User: Which surface of the target does the binder cover? The target is an SD-repeat containing protein B domain-containing protein from unclassified Gemmatimonadota, possibly just one domain of it.

Target sequence: MPPPPPESPPTGINYANGIVFEDLDGNGLRDPFAGEMGLEGWTVELWWNGQILASTTTDVDGRYQFLNLGNTTYSLCLGSTGGYNETYPVASMSSVSACGSAGALGYTWTFSGVFQQMFPGVFGEMLP

Starting nanobody: QVQLQESGGGSVQAGGSLRLSCVASGSSFFIFQTDWYRQAPGKQRELVAGINNNDIIGYGDFVKGRFTISRDNAKNTVYLQMDSLKPEDTAVYYCAAFAFGPGRRPDDYWGHGTQVTVSS

Folding the sequences together gives this model.
Amino acid sequence: MPPPPPESPPTGINYANGIVFEDLDGNGLRDPFAGEMGLEGWTVELWWNGQILASTTTDVDGRYQFLNLGNTTYSLCLGSTGGYNETYPVASMSSVSACGSAGALGYTWTFSGVFQQMFPGVFGEMLP
Amino acid sequence: QVQLQESGGGSVQAGGSLRLSCVASGSSFFIFQTDWYRQAPGKQRELVAGINNNDIIGYGDFVKGRFTISRDNAKNTVYLQMDSLKPEDTAVYYCAAFAFGPGRRPDDYWGHGTQVTVSS
């Protein structure tokens, strides 16, 4: 029997797309006429099997992406909120989970099936 | 690509009601938020109502109480129930969605609008 492979997730055709947006009035809604809606330079962590698989920073429009994801369970968490209060996601949503070290909310979900799937990781943040 | 189609506009007398529908279609999309906007000739476009994918709802200050936004996820449709209509509500009503499509940045998508005319 060959030795077990290094601990790593399956790869595949799925992906996560996301945005970290500024929620100016804290209501959890995005206002498309408020001008700049994205928060640049925010760290987003993709977790698998209890460890950070990858991290990235949001672009000038607050966007991020993780590609080539397999059929398994992942989590998304923000690395730091920089003093912002998270307004989205909210605890009542499906796929929402606590992000342990930060105490903030993030996402946990499972890809399955035979078609390409996308997970929409939306975070809303408000200056206190 | 996400495509949005409004329907339900038309002419009514003041005090009447209309229900607008916004149907979303396309391949493999996720809509975070759908809004209704309106624009009368010569005026700025203004927010009427919005609803996100967690049923958080907001209304423009001017229309709260007379209009109700709702969503039917099974039909990919967002509704705007407009009651107690006034001539001042005459405008083209647009739906807009902030959505994620295949391989694309999340972006704003717009319908082409539906005319609402309220006569005194």
């Amino acid at each position: 029997m060959p030795p077990p492979p290094p601990e790593s997730p399956p790869t595949g055709i799925n992906y996560a797309n996301g945005i970290v947006f500024e929620d100016l009035d804290g209501n959890g809604l995005r206002d498309p006429f408020a001008g700049e809606m994205g928060l640049e330079g925010w760290t987003v962590e993709l977790w698998w099997n209890g460890q950070i698989l990858a991290s990235t920073t949001t672009d000038v429009d607050g966007r991020y992406q993780f590609l080539n994801l397999g059929n398994t369970t992942y989590s998304l968490c923000l690395g730091s909120t920089g003093g912002y209060n998270e307004t989205y996601p909210v605890a009542s949503m499906s796929s929402v989970s606590a992000c342990g070290s930060a105490g903030a909310l993030g996402y946990t979900w499972t890809f399955s099936g035979v078609f390409q799937q996308m997970f929409p990781g939306v975070f809303g943040e408000m200056l206190p | 690509q996400v495509q949005l189609q409004e329907s339900g506009g038309g002419s009514v007398q003041a005090g009447g009601s209309l229900r607008l529908s916004c149907v979303a279609s396309g391949s493999s999309f996720f809509i975070f938020q759908t809004d209704w906007y309106r624009q009368a000739p010569g005026k700025q476009r203004e927010l009427v109502a919005g609803i996100n994918n967690n049923d958080i709802i907001g209304y423009g200050d001017f229309v709260k109480g007379r209009f109700t936004i709702s969503r039917d996820n099974a039909k990919n449709t967002v509704y705007l129930q407009m009651d107690s209509l006034k001539p001042e509500d005459t405008a083209v009503y647009y739906c807009a969605a902030f959505a994620f499509g295949p391989g694309r940045r999340p972006d704003d998508y717009w319908g082409h609008g539906t005319q609402v005319t309220v006569s005194s």

Expert: It covers strands bearing target N17, R63, Y88 and P120, and the loop around target L29, R30 and F33. Numbering is sequential along each chain, not an antibody scheme. All structures and binding outcomes here are predictions, with no affinity measurements behind them.

User: The first step is N52Y/F98W/F100T. In CDR2, N52 hydrogen-bonds to the target's G28 backbone. In CDR3, F98 touches target I19 and R30, and F100 covers target N17, G18, M118, P120 and V122. What happens?

Expert: Predicted binding is far weaker, with no reliable placement of the binder. Crowding or lost hydrophobic cover could be responsible, but the replacements cannot be separated.

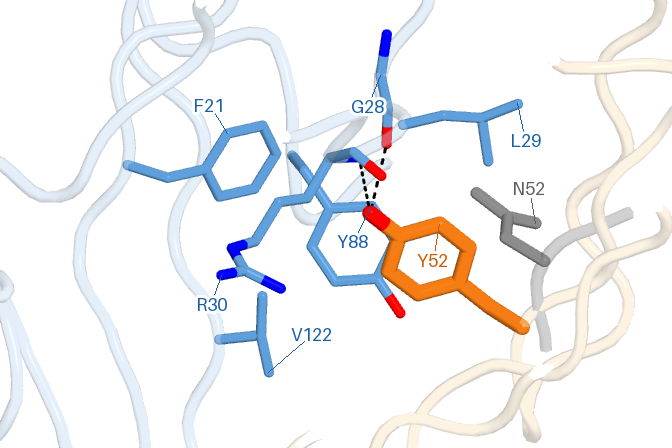
N52Y near target G28, L29 and Y88, with the old side chain gray, the new one orange and target residues blue. Only one of the repeated predictions is pictured each time, with dashes for its possible hydrogen bonds; the text follows the consensus of the predictions, so the two can differ.

User: What about F30Y in CDR1, where F30 rests against target P120?

Expert: It is predicted to be neutral. Tyrosine keeps that contact, so the hydroxyl seems to add little.

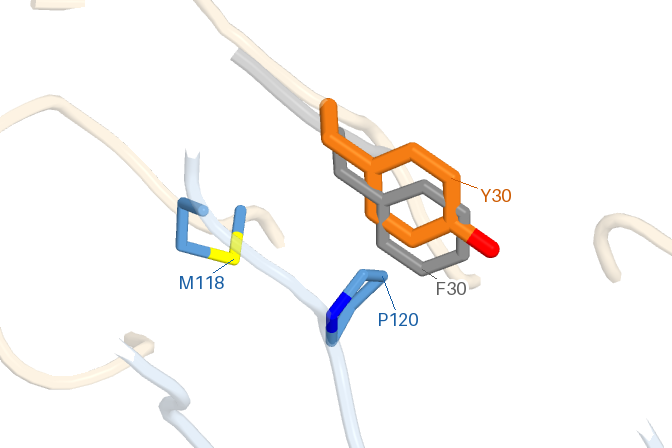
F30Y beside target M118 and P120.

User: And F98L, replacing the ring against target I19 and R30?

Expert: Predicted affinity is about the same. Leucine loses target I19 but keeps R30, suggesting that a ring is not essential.

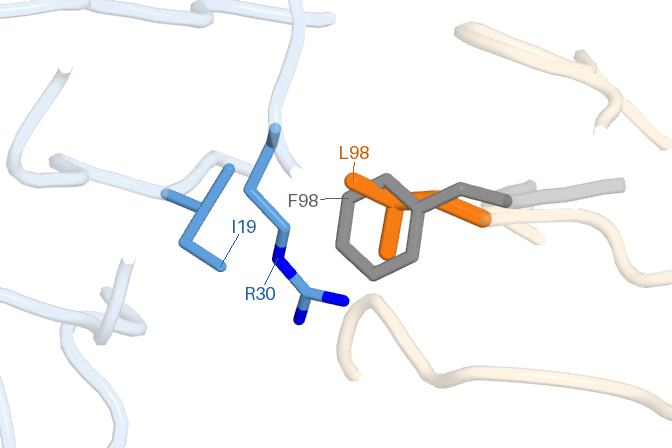
F98L beside target I19 and R30.

User: CDR3's G101 only grazes target Y15 and N17. What does G101I do?

Expert: Predicted binding hardly changes. Isoleucine also just brushes them, so its bulk probably goes unused.

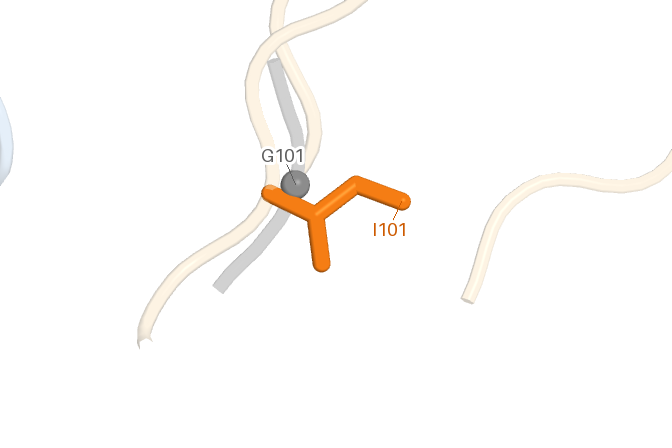
G101I, with no target residue near enough to draw.

User: Next is N54L/P106F/D108L. CDR2's N54 touches target M93, while in CDR3, P106 touches target R63 and D108 forms a salt bridge with target R30.

Expert: This design is predicted to bind far worse, and its position is uncertain. Losing the charge that pairs with target R30 is a plausible cause, though untested alone.

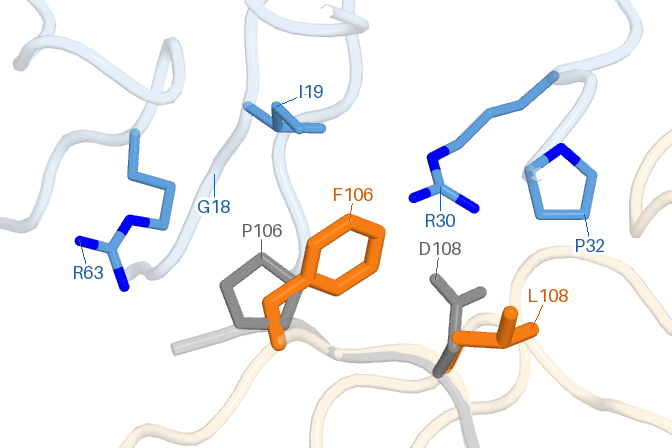
P106F and D108L, overlaid on the earlier pose, near target R30 and R63.

User: How does F98I fare, again at target I19 and R30?

Expert: It is predicted to be deleterious. Like leucine, isoleucine keeps only target R30, so contacts don't explain the difference. Branching nearer the backbone may fit less well.

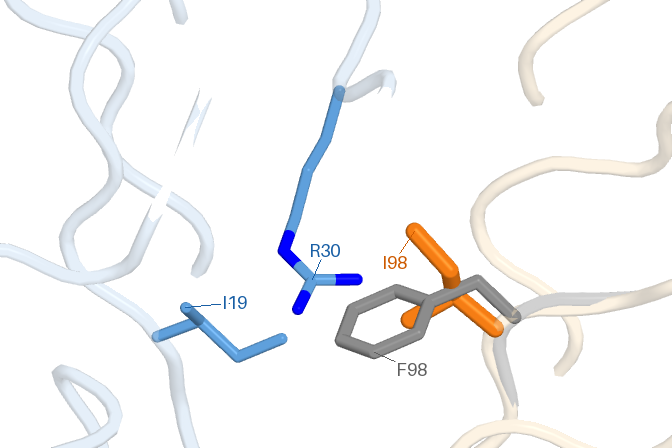
F98I beside target I19 and R30.

User: CDR3's P102 scarcely reaches target Y15. And with P102I?

Expert: Predicted affinity stays level. Isoleucine does lie against target Y15, apparently too small a gain to matter.

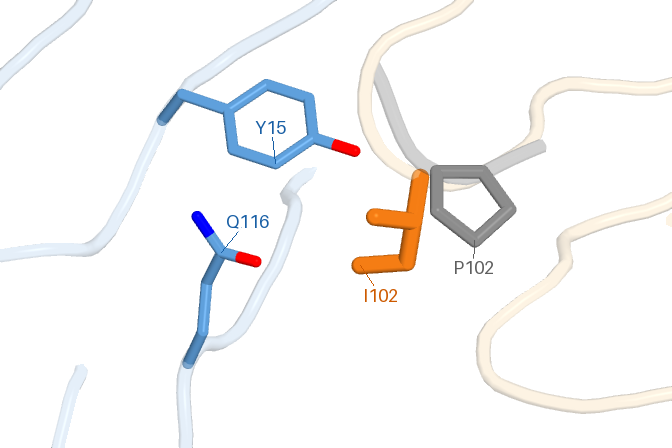
P102I near target Y15 and Q116.

User: Consider I51W/F98E/R105F. CDR2's I51 skims target L29, F98 meets target I19 and R30, and CDR3's R105 lies along target R63.

Expert: Predicted binding is weaker. W51 still only skims, E98 forms a salt bridge with target R30, and F105 spreads over target R63, Y64 and Q65. However, target I19 is lost, and binder F32 leaves target F21 and Y88. The lost hydrophobic contact may outweigh the gains.

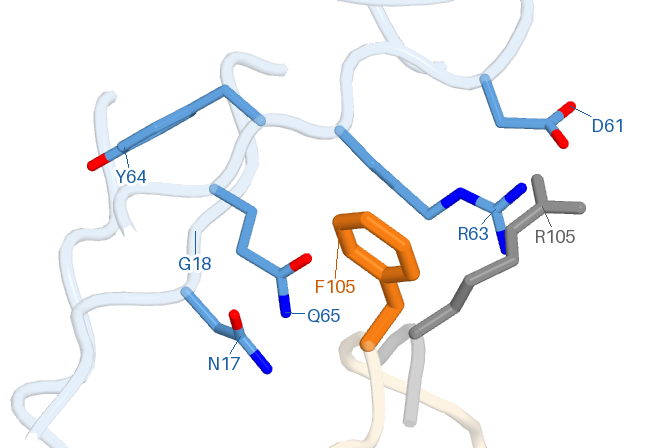
R105F near target R63, Y64 and Q65.

User: What of F32G/N54K/G58D? CDR1's F32 contacts target F21, Y88 and V122, N54 touches target M93, and CDR2's G58 grazes target L29.

Expert: Together they are predicted to be neutral. G32 makes no lasting contact, K54 adds a hydrogen bond to target S94, and D58 bonds to target N27 but nears the like-charged D25. Gains and losses may cancel.

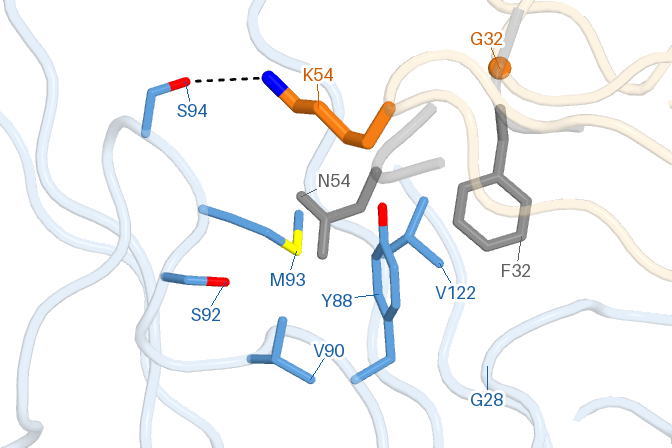
N54K and F32G near target Y88, M93, S94 and V122.

User: Now N52Y/F100N/G103V. N52 bonds to target G28, F100 covers the patch around target P120, and CDR3's G103 makes a backbone hydrogen bond to target Y15.

Expert: Predicted affinity is lower. Y52 bonds to the backbone of target G28 and R30 and reaches Y88, but N100 offers only a hydrogen bond to target N17, and V103 loses target Y15. As with threonine earlier, a small polar residue at position 100 may cover this patch poorly.

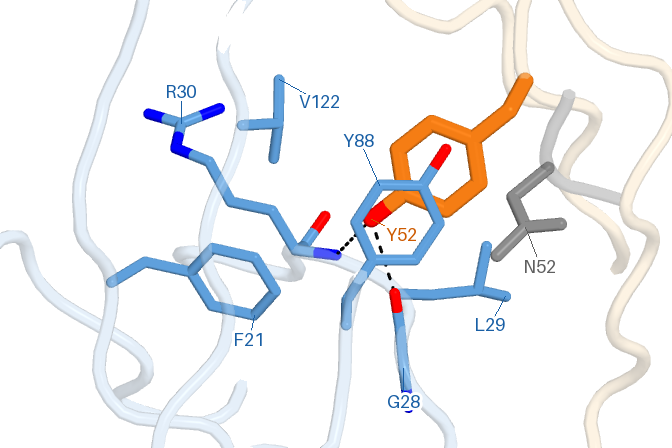
N52Y among target G28, L29, R30 and Y88.

User: What about F32Y/D35A/R105K? F32 meets target F21, Y88 and V122, nearby D35 brushes target R30 and P32, and R105 touches target R63.

Expert: Predicted binding is essentially unchanged. Y32 loses target F21, A35 has no steady partner, and K105 gains a salt bridge with target D59, perhaps an even trade. The starting design remains the running best.

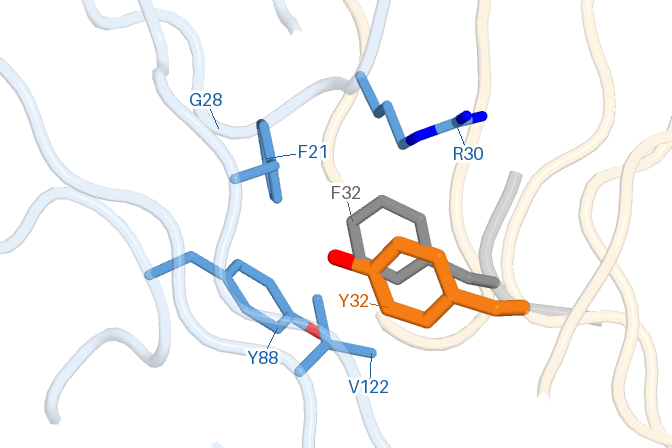
F32Y near target F21, Y88 and V122.

User: And F32H alone, replacing that same ring against target F21, Y88 and V122?

Expert: It is predicted to bind better and becomes the running best. Histidine keeps target Y88 and V122, while framework Y37 and L47 engage target D31. Neutral variants show those contacts too, so they don't explain the gain. A smaller, polar ring may simply fit better.

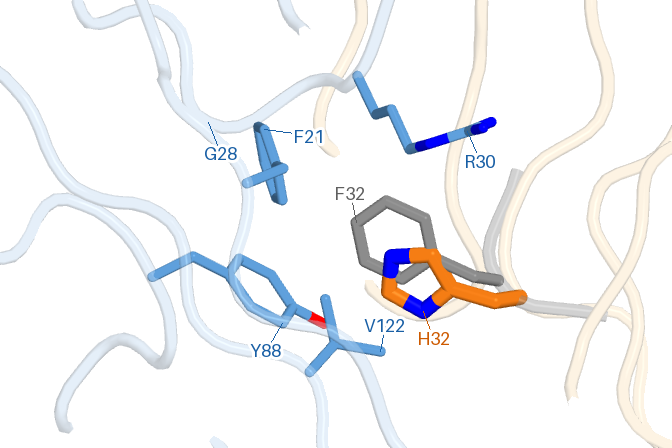
F32H near target F21, Y88 and V122.

User: On that design comes F30I/F100M/P106I. F30 touches target P120, and F100 covers the patch around it. P106 now contacts target N17, G18 and R63, with a backbone bond to R63.

Expert: Predicted affinity is higher, so all three carry forward. I30 adds target M118. M100 trades target G18 and V122 for Y15 and F119. I106 makes backbone bonds to both target N17 and R63. Flexible methionine may follow the surface well, and replacing proline frees a backbone NH, but no replacement earns sole credit.

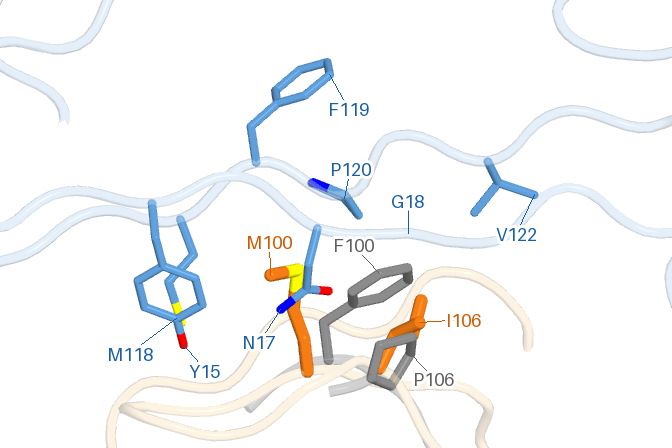
F100M and P106I near target Y15, N17, M118, F119 and P120.

User: How about I56R/G101N/R105L? In the running best, CDR2's I56 touches target L29, Y88 and V90. G101 makes a backbone bond to target Y15, and R105 touches target R63 and pairs with D59.

Expert: The set is predicted to be beneficial and becomes the running best. R56 keeps target L29 and Y88 and bonds to the N27 backbone, while N101 preserves the bond to target Y15. L105 gives up the salt bridge but lies against target N17, R63 and Q65. Arginine's long stem and polar tip plausibly suit the loop, though individual contributions are unresolved.

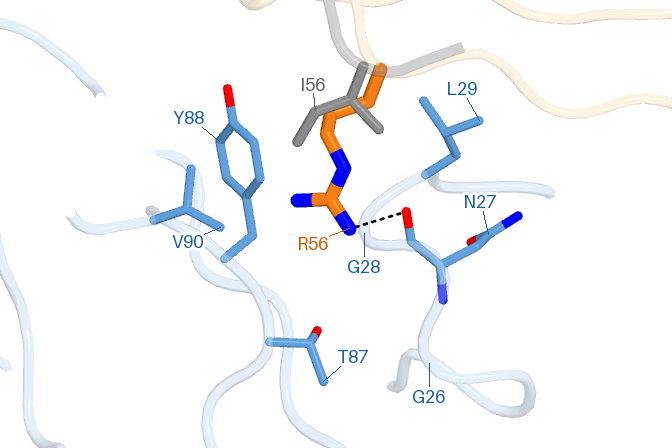
I56R near target N27, L29, Y88 and V90.

User: Then I30F/Q33W/F98I? I30 touches target M118 and P120, CDR1's Q33 touches target L29 and bonds to the R30 backbone, and F98 meets target I19 and R30.

Expert: Predicted binding is much weaker, and no dependable complex emerges. F98I is already unfavorable alone, and tryptophan may crowd the loop that glutamine bonds to.

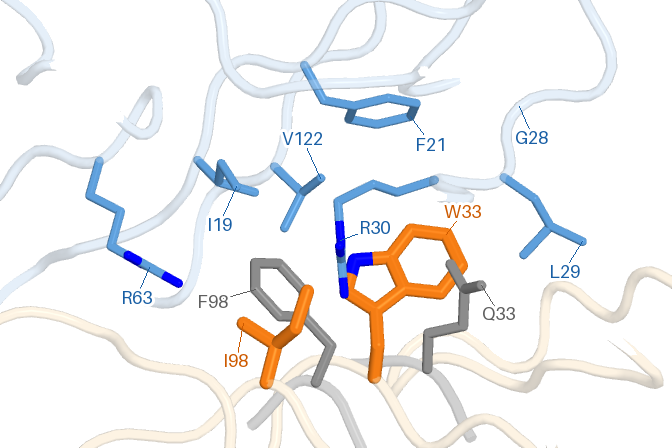
Q33W and F98I near target I19, L29 and R30.

User: And F98D/G103P/D107P? F98 contacts target I19 and R30, G103 bonds to target Y15, and CDR3's D107 forms a salt bridge with target R63.

Expert: Predicted affinity is far lower, with no trustworthy pose. The replacements remove a hydrophobic ring and a charge partner, and the prolines may distort CDR3. Any of these could contribute.

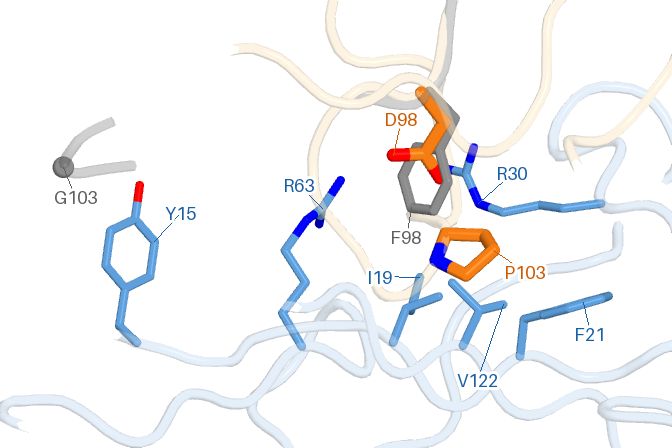
G103P and F98D, overlaid on the earlier pose, near target Y15, I19 and R30.

User: Which design is best overall?

Expert: The one carrying F30I/F32H/I56R/F100M/G101N/R105L/P106I. It is predicted to bind far better than the start, with a confidently modelled interface.

Final sequence: QVQLQESGGGSVQAGGSLRLSCVASGSSFIIHQTDWYRQAPGKQRELVAGINNNDRIGYGDFVKGRFTISRDNAKNTVYLQMDSLKPEDTAVYYCAAFAMNPGRLIDDYWGHGTQVTVSS

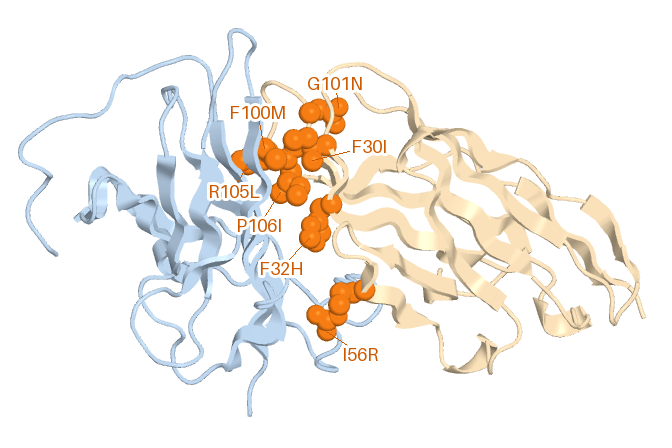
The final complex, with the target pale blue, the binder pale orange and side chains that differ from the start as orange spheres.

User: What does this target want from a binder?

Expert: The predictions favor hydrophobic cover over target M118 and P120, here from binder I30 and M100, and a CDR3 backbone that hydrogen-bonds to target Y15, N17 and R63. They favor histidine at binder position 32, against target Y88 and V122, and phenylalanine or leucine at 98, against target R30. R56 and L105 belong to a favorable combination.

The best design also keeps binder D107 and D108 paired with target R63 and R30, Q33 bonded to the target's R30 backbone, and framework Y37, R45 and W110 against target F33.

Isoleucine at binder position 98 is disfavored alone. On weaker evidence, since these appear only in combinations, the predictions also argue against acids or tryptophan at 98, small polar residues at 100, tyrosine at 52, tryptophan at 33, and replacing G103, D107 or D108.